Engineer: The target is the NTR domain of mouse secreted frizzled-related protein 2. Its site combines a strand with neighboring loops, facing two helices of a 75-residue minibinder.

Target sequence: CEACKTKNEDDNDIMETLCKNDFALKIKVKEITYINRDTKIILETKSKTIYKLNGVSERDLKKSVLWLKDSLQCTCEEMNDINAPYLVMGQKQGGELVITSVKRWQKGQREFKRISRSIRKLQC

Starting binder: NRRRRQYRTFANFLRHRAQVVIQLGITDRDEMRRIVNVIEREARVVRRMGGPDDPLQIEIAALLAELRRQLAALN

Computed backbone of the complex, before any changes:
């Protein structure tokens, strides 16, 4: 499961990841549902922070649903904590918002400060 | 009560995941082993959060037994 794997990334890798994806959000999980080999993630409506939208409308986000594809063997243990915030990135695929990267948001960590700075400088 | 709510949420998600895996009838041995490994790891976390006599824990244990049986049948 590539979406849940943690990597140490330099600024160029972060920028490429941001540019490849249609959205970048800080979210909290309200509910998780398993459908076939996929995971449907229902977002807490009050906790969304939008860092990037490209081709993703506010109406898409009002649905408050993200998908992890082929996810039954995922070890995203951190996604099981309903009250924790996560940084999620992904692509709009066939009208659905599909997660390609997820990280547990930990305030004050160097990695998340670098990500925040990269988002502010984003040029694709 | 906050910790209790987190336990019930996590345990219910694990139960649902296990039920879906059982219902899918996965036939790829390596895929099934990876899935069962994930569910077993999460079950150990859930076991530490709750008591062994909790009906939800008993149900999860029964689902794990079924998952292990399906995995063994693929050898």
């Amino acid at each position: 499961c590539e979406a849940c794997k943690t990597k140490n990334e330099d600024d160029n890798d972060i920028m490429e990841t941001l540019c490849k994806n249609d959205f970048a959000l800080k979210i909290k999980v309200k509910e998780i549902t398993y459908i076939n080999r996929d995971t449907k993630i229902i977002l807490e409506t009050k906790s969304k922070t939008i860092y990037k939208l490209n081709g993703v409308s506010e109406r898409d986000l009002k649905k408050s649903v993200l998908w992890l594809k082929d996810s039954l063997q995922c070890t995203c243990e951190e996604m099981n904590d309903i009250n924790a915030p996560y940084l999620v990135m992904g692509q709009k695929q066939g009208g659905e918002l599909v997660i390609t990267s997820v990280k547990r948001w930990q305030k004050g960590q160097r990695e998340f400060k670098r990500i925040s700075r990269s988002i502010r400088k984003l040029q694709c | 009560n906050r910790r209790r709510r987190q336990y019930r949420t996590f345990a219910n998600f694990l139960r649902h995941r296990a039920q879906v895996v059982i219902q899918l009838g996965i036939t790829d041995r390596d895929e099934m082993r990876r899935i069962v490994n994930v569910i077993e790891r999460e079950a150990r976390v859930v076991r530490r959060m709750g008591g062994p006599d909790d009906p939800l824990q008993i149900e999860i244990a029964a689902l794990l037994a079924e998952l292990r049986r399906q995995l063994a049948a693929l050898n």

How do F10L and R17K fare together?

Analyst: Predicted binding is stronger, so this becomes the template, the design that further changes build on. Every structure and outcome here is computed, not measured. In helix 1, L10 keeps phenylalanine's contact with target N80. K17 still lies against target Y34, trading arginine's hydrogen bond to the C74 backbone for packing on L72. Neither change can be credited alone.

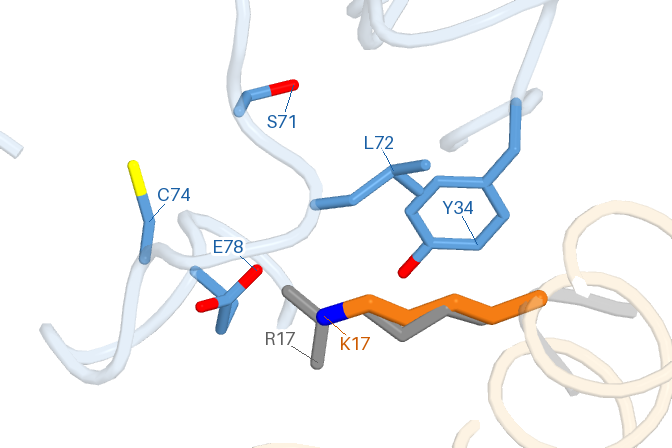
R17K beside target Y34, L72 and C74, with the old side chain gray, the new one orange and target residues blue. Here and below, any dashes link polar atoms that lie close in one sampled model; some don't hold up in repeat predictions, and the text doesn't count them.

Engineer: What about R2Q with K17M?

Analyst: Predicted binding is far weaker, and the template stays. R2 only grazes target N83, whereas K17 rests on target Y34 and L72. Losing lysine's charged tip may be the cause, but the complex cannot be placed reliably enough to show new contacts.

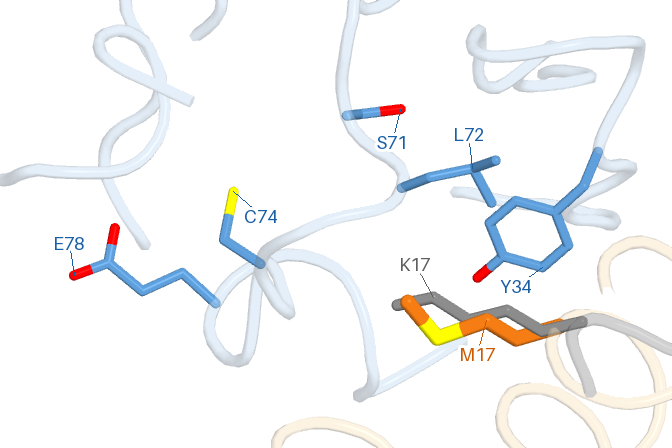
K17M near target Y34, L72 and C74.

Engineer: And R34A with V38K, in helix 2?

Analyst: Predicted binding is about the same, so neither is kept. A34 still touches target Q73 but loses arginine's hydrogen bond. K38 exchanges valine's packing on target Q73 and T75 for a salt bridge to E78, so gains and losses may cancel.

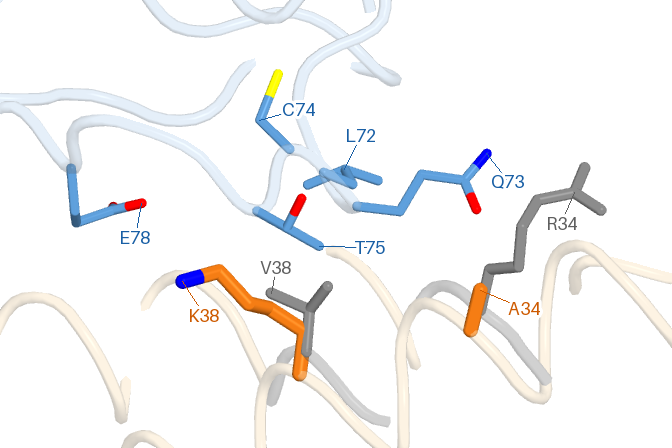
V38K and R34A with target Q73, T75 and E78.

Engineer: What do T9M, L10N and K17L do?

Analyst: They make predicted binding far weaker and are dropped. The original residues meet target I82, N80, and Y34 with L72, respectively; their replacements have no dependable modelled arrangement. An uncharged position 17 is again a suspect, though not isolated.

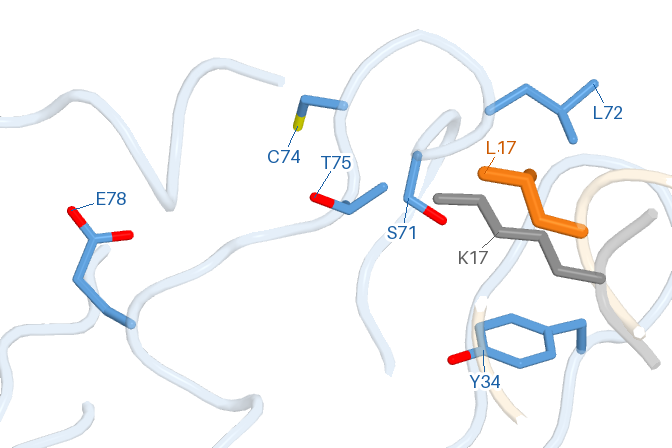
K17L among target Y34, L72 and C74.

Engineer: How about F13N and H16G?

Analyst: This design has stronger predicted binding and becomes the template. F13 lies against target E31 and I32, while H16 contacts target T33 and Y34 and hydrogen-bonds to the latter's backbone. Their smaller replacements merely brush the target, N13 at I32, Y34 and N80, and G16 at Y34. These thinner contacts do not explain the gain.

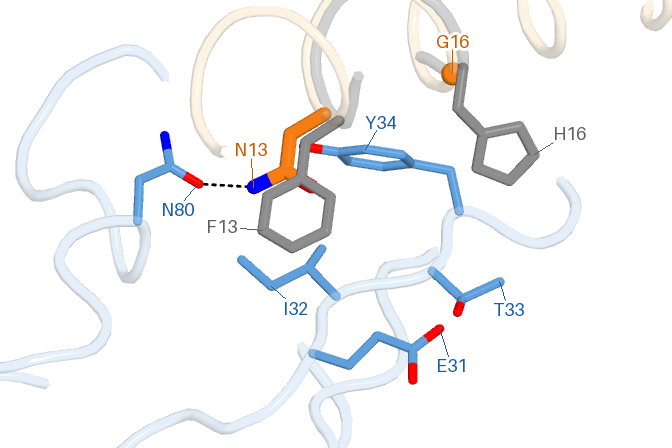
F13N and H16G opposite target I32, Y34 and N80.

Engineer: What happens with R2Y and K17F?

Analyst: Predicted binding becomes far weaker, leaving the template in place. Y2 gains a hydrogen bond to target D81. F17 still sits against target Y34 and L72, but its ring cannot donate the hydrogen bond that lysine makes to the L72 backbone in this template. That suggests packing alone is insufficient here.

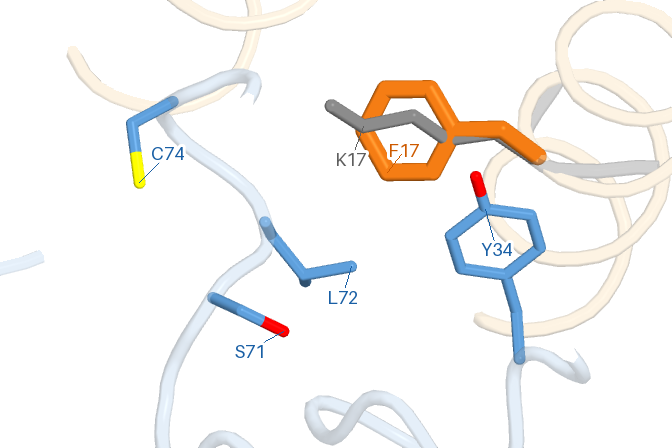
K17F beside target Y34 and L72.

Engineer: And binder changes V20Y and I35L?

Analyst: Far weaker predicted binding rules the pair out. L35 retains isoleucine's contacts with target L72 and Q73. Y20 reaches beyond valine's partner, target Y34, to touch target I35 and L72 and hydrogen-bond to the N36 and R37 backbone. Meanwhile, binder K17 and V21 lose their packing on L72, so the large ring may displace useful neighbors.

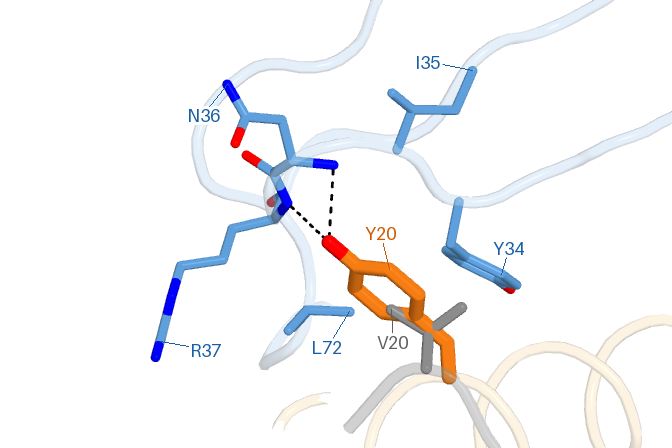
V20Y with target Y34, N36, R37 and L72.

Engineer: Where do L10N and V38L lead?

Analyst: Predicted binding is probably weaker, and the template holds. L38 adds target T75 to valine's contacts with Q73 and C74, while N10 scarcely reaches target N80, where leucine packs. The contacts do not settle which change matters.

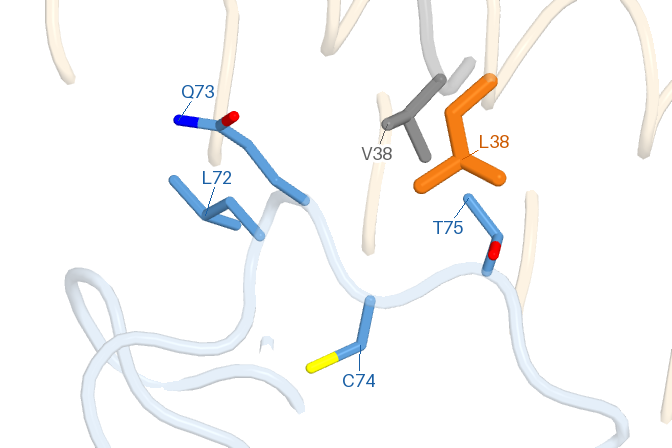
V38L near target Q73, C74 and T75.

Engineer: What of Q6H with I35A?

Analyst: Predicted binding hardly moves, and neither is adopted. H6 touches target D81 in place of glutamine's hydrogen bond to the N80 backbone. A35 gives up most of isoleucine's packing on target L72 and Q73, and binder K17 and R34 lose hydrogen bonds too. Why this costs so little is unclear.

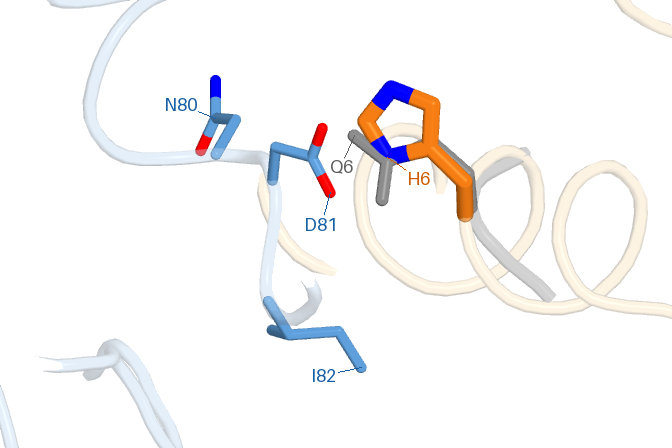
Q6H beside target N80, D81 and I82.

Engineer: How does a design with Y7F, N13R and V45T compare?

Analyst: Its predicted binding is slightly stronger, making it the template. Where asparagine only skims the surface, the longer R13 lies against target I32 and hydrogen-bonds to the M79 backbone. Binder positions 7 and 45 have no consistent target contact before or after. Arginine is thus a plausible contributor, but all three changes come together.

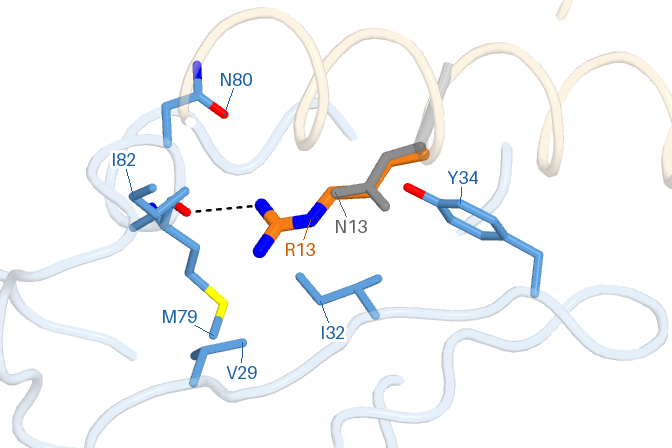
N13R with target I32 and M79.

Engineer: What about T9W and R13I?

Analyst: Predicted binding stays level, so the template is unchanged. W9 keeps threonine's contact with target I82 and spreads onto V29, K30 and I32. I13 meets target I32 and Y34 but lacks arginine's bond to M79. Broader packing, plus a salt bridge between binder R41 and target E77, may compensate.

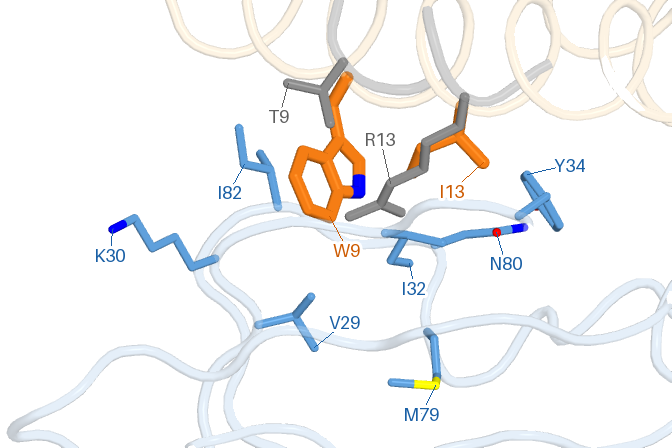
T9W and R13I among target V29, I32, Y34 and I82.

Engineer: And Q6N with E31Q on the binder?

Analyst: They leave predicted binding much the same and are set aside. The shorter N6 still touches target I82 but misses the N80 backbone. Q31 replaces a salt bridge to target R37 with a hydrogen bond and removes a negative charge near target D70, perhaps an even trade.

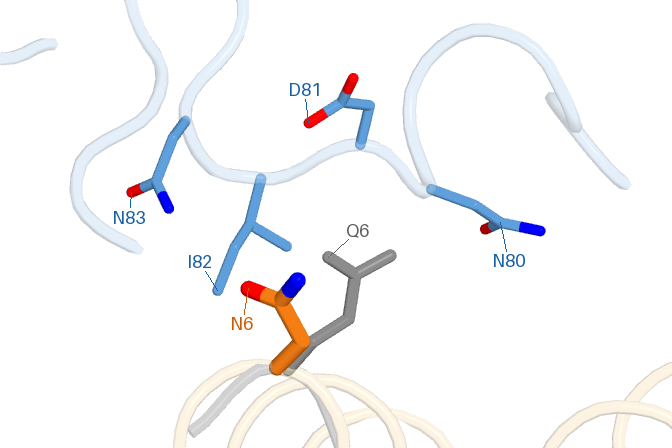
Q6N near target N80 and I82.

Engineer: What comes of R13W with R34A?

Analyst: Predicted binding is weaker, so both are discarded. W13 covers target V29, E31, I32 and I82, hydrogen-bonding to that E31 instead of the M79 backbone. A34 loses its bond to target Q73. Since R34A is tolerated alongside V38K, the bulky tryptophan may be responsible, although K38 could mask a cost there.

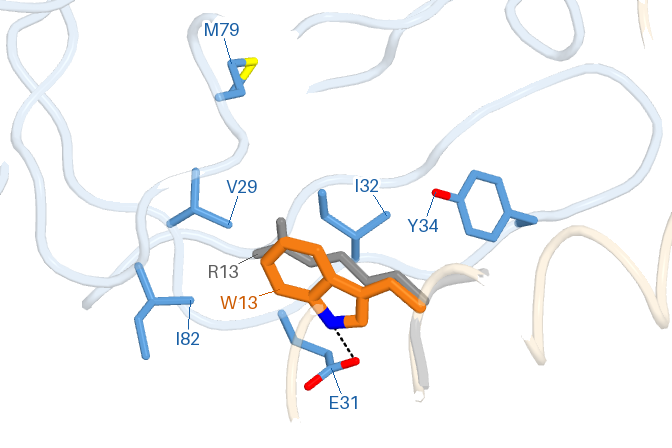
R13W with target V29, E31, I32 and I82.

Engineer: How about V20T and Q23D?

Analyst: There is little difference in predicted binding, and the template stands. Threonine, close to valine in size, preserves the contact with target Y34. Binder position 23 has no steady partner either way.

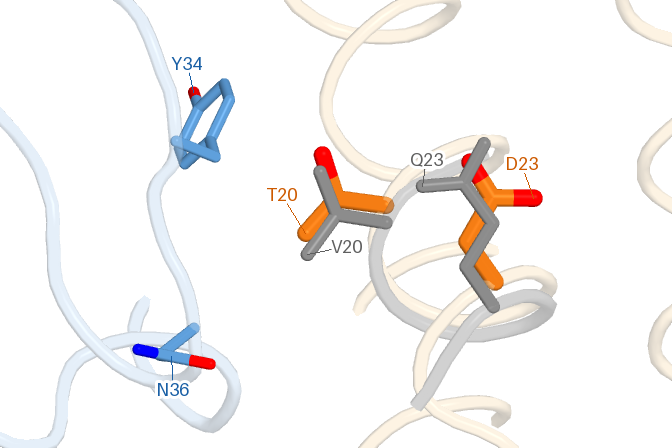
V20T and Q23D with target Y34 and N36.

Engineer: What do Q6L and L24E give?

Analyst: Weaker predicted binding, so neither carries forward. E24 keeps leucine's contact with target N36 and adds a salt bridge to R37. L6 loses glutamine's packing on target I82 and its bond to the N80 backbone. Histidine and asparagine also lack that bond in tolerated designs, so its loss is an incomplete explanation.

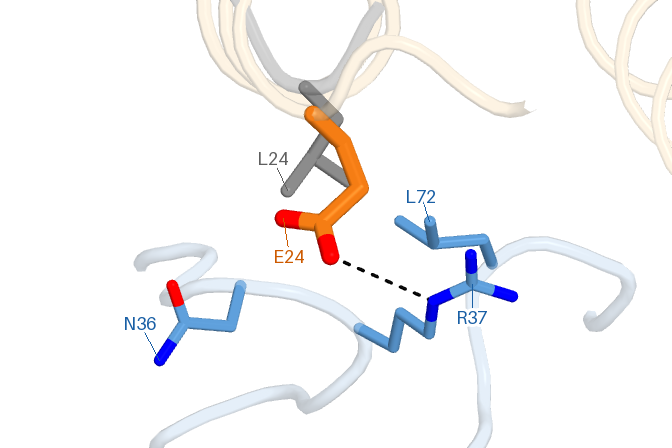
L24E beside target N36 and R37.

Engineer: And L10N paired with R34E?

Analyst: Predicted binding is essentially unchanged, as is the template. Here N10 maintains leucine's contact with target N80 and adds a hydrogen bond to its backbone. That may offset E34, which still touches target Q73 but without arginine's hydrogen bond.

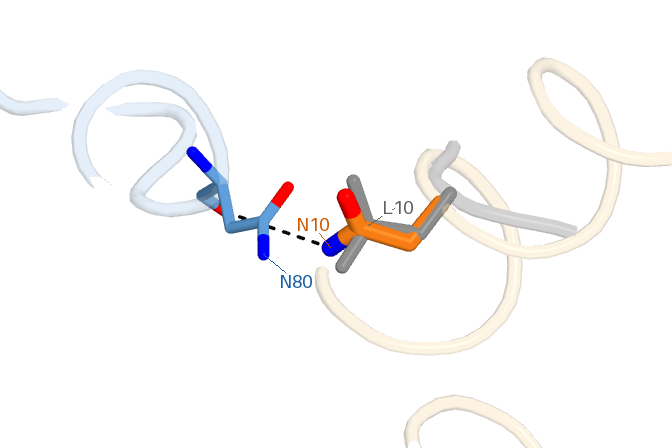
L10N next to target N80.

Engineer: What about T27E and T45V?

Analyst: Predicted binding remains similar, and neither is retained. Binder position 27 lies in a loop and 45 in helix 2, and neither steadily contacts the target before or after.

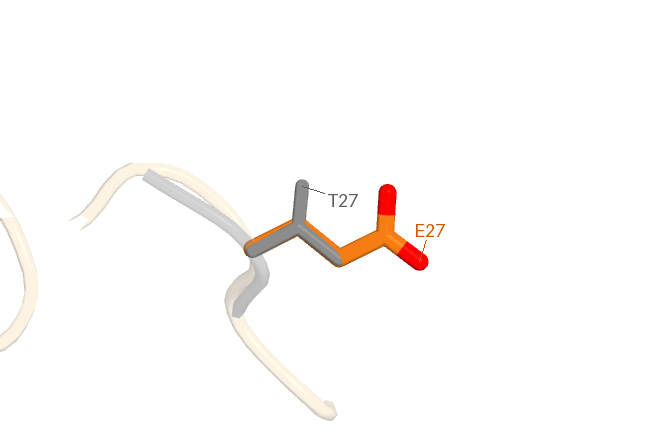
T27E, with no target residue close enough to draw.

Engineer: How do R13Y, K17F and E42K fare?

Analyst: Together they give weaker predicted binding and are not kept. Y13 hydrogen-bonds to the target backbone at I32 rather than M79. K42 bonds to the backbone of target T75 but loses glutamate's packing there. F17 still meets target Y34 and L72 while forfeiting lysine's backbone bonds to L72 and C74, consistent with a need for a donor.

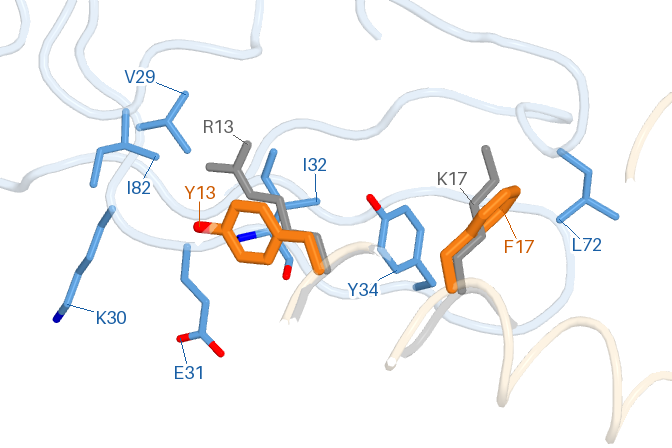
R13Y and K17F among target I32, Y34 and L72.

Engineer: And R13F, V21I and I35S?

Analyst: Predicted binding is weaker, and the template remains. F13 stays on target I32 but loses the M79 bond, and I21 touches target L72 as valine does. S35 swaps packing on target L72 and Q73 for a hydrogen bond to Q73. Binder K17 also loses its hold on L72, so a looser fit around that leucine may contribute.

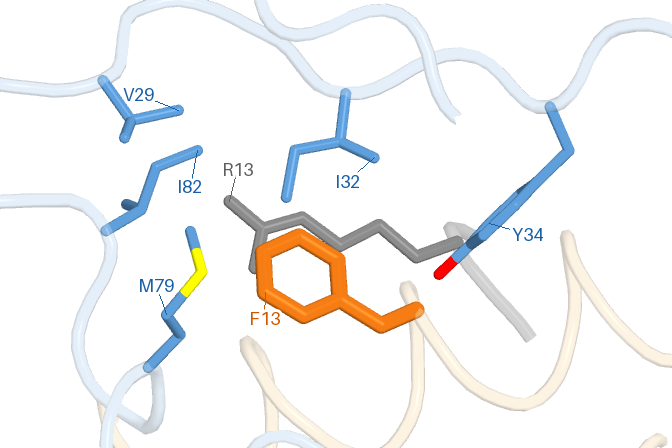
R13F near target I32, Y34 and M79.

Engineer: Which design ranks highest overall?

Analyst: The template carrying Y7F, F10L, F13R, H16G, R17K and V45T relative to the start. Its predicted binding is far stronger than the starting design's, and its interface is modelled with confidence.

Its sequence: NRRRRQFRTLANRLRGKAQVVIQLGITDRDEMRRIVNVIEREARTVRRMGGPDDPLQIEIAALLAELRRQLAALN

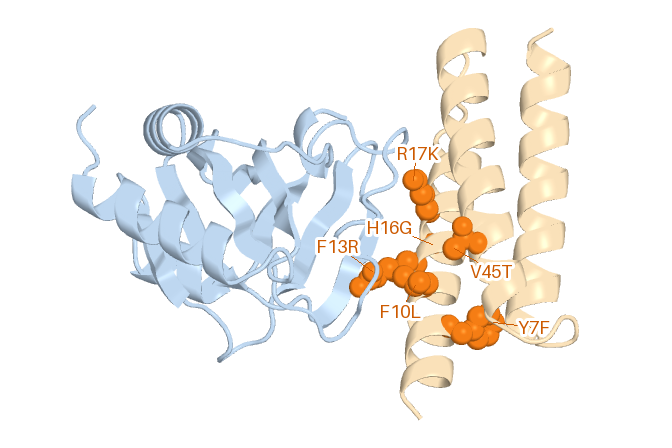
The whole final complex, with the target pale blue, the binder pale orange and side chains that differ from the start as orange spheres.

Engineer: What does this target want from a binder?

Analyst: The predictions favor lysine at binder position 17, where its carbon chain lies against target Y34 and L72 and its amine reaches the L72 and C74 backbone. Around it, the hydrophobic binder residues V20, V21 and I35 cover the same tyrosine and leucine. The favored helix 1 also has a small G16, R13 spanning target I32 and M79, and Q6, T9 and L10 along target N80 and I82.

In helix 2, binder E31 pairs with target R37, R34 and V38 meet target Q73, and E42 bonds to target T75. Positions 31, 34 and 38 accept other side chains in some combinations.

The predictions argue most consistently against methionine, leucine or phenylalanine at 17, and more tentatively against a large ring at 20 or an aromatic at 13. These preferences are inferred from combined changes, and extra contacts alone do not ensure stronger predicted binding.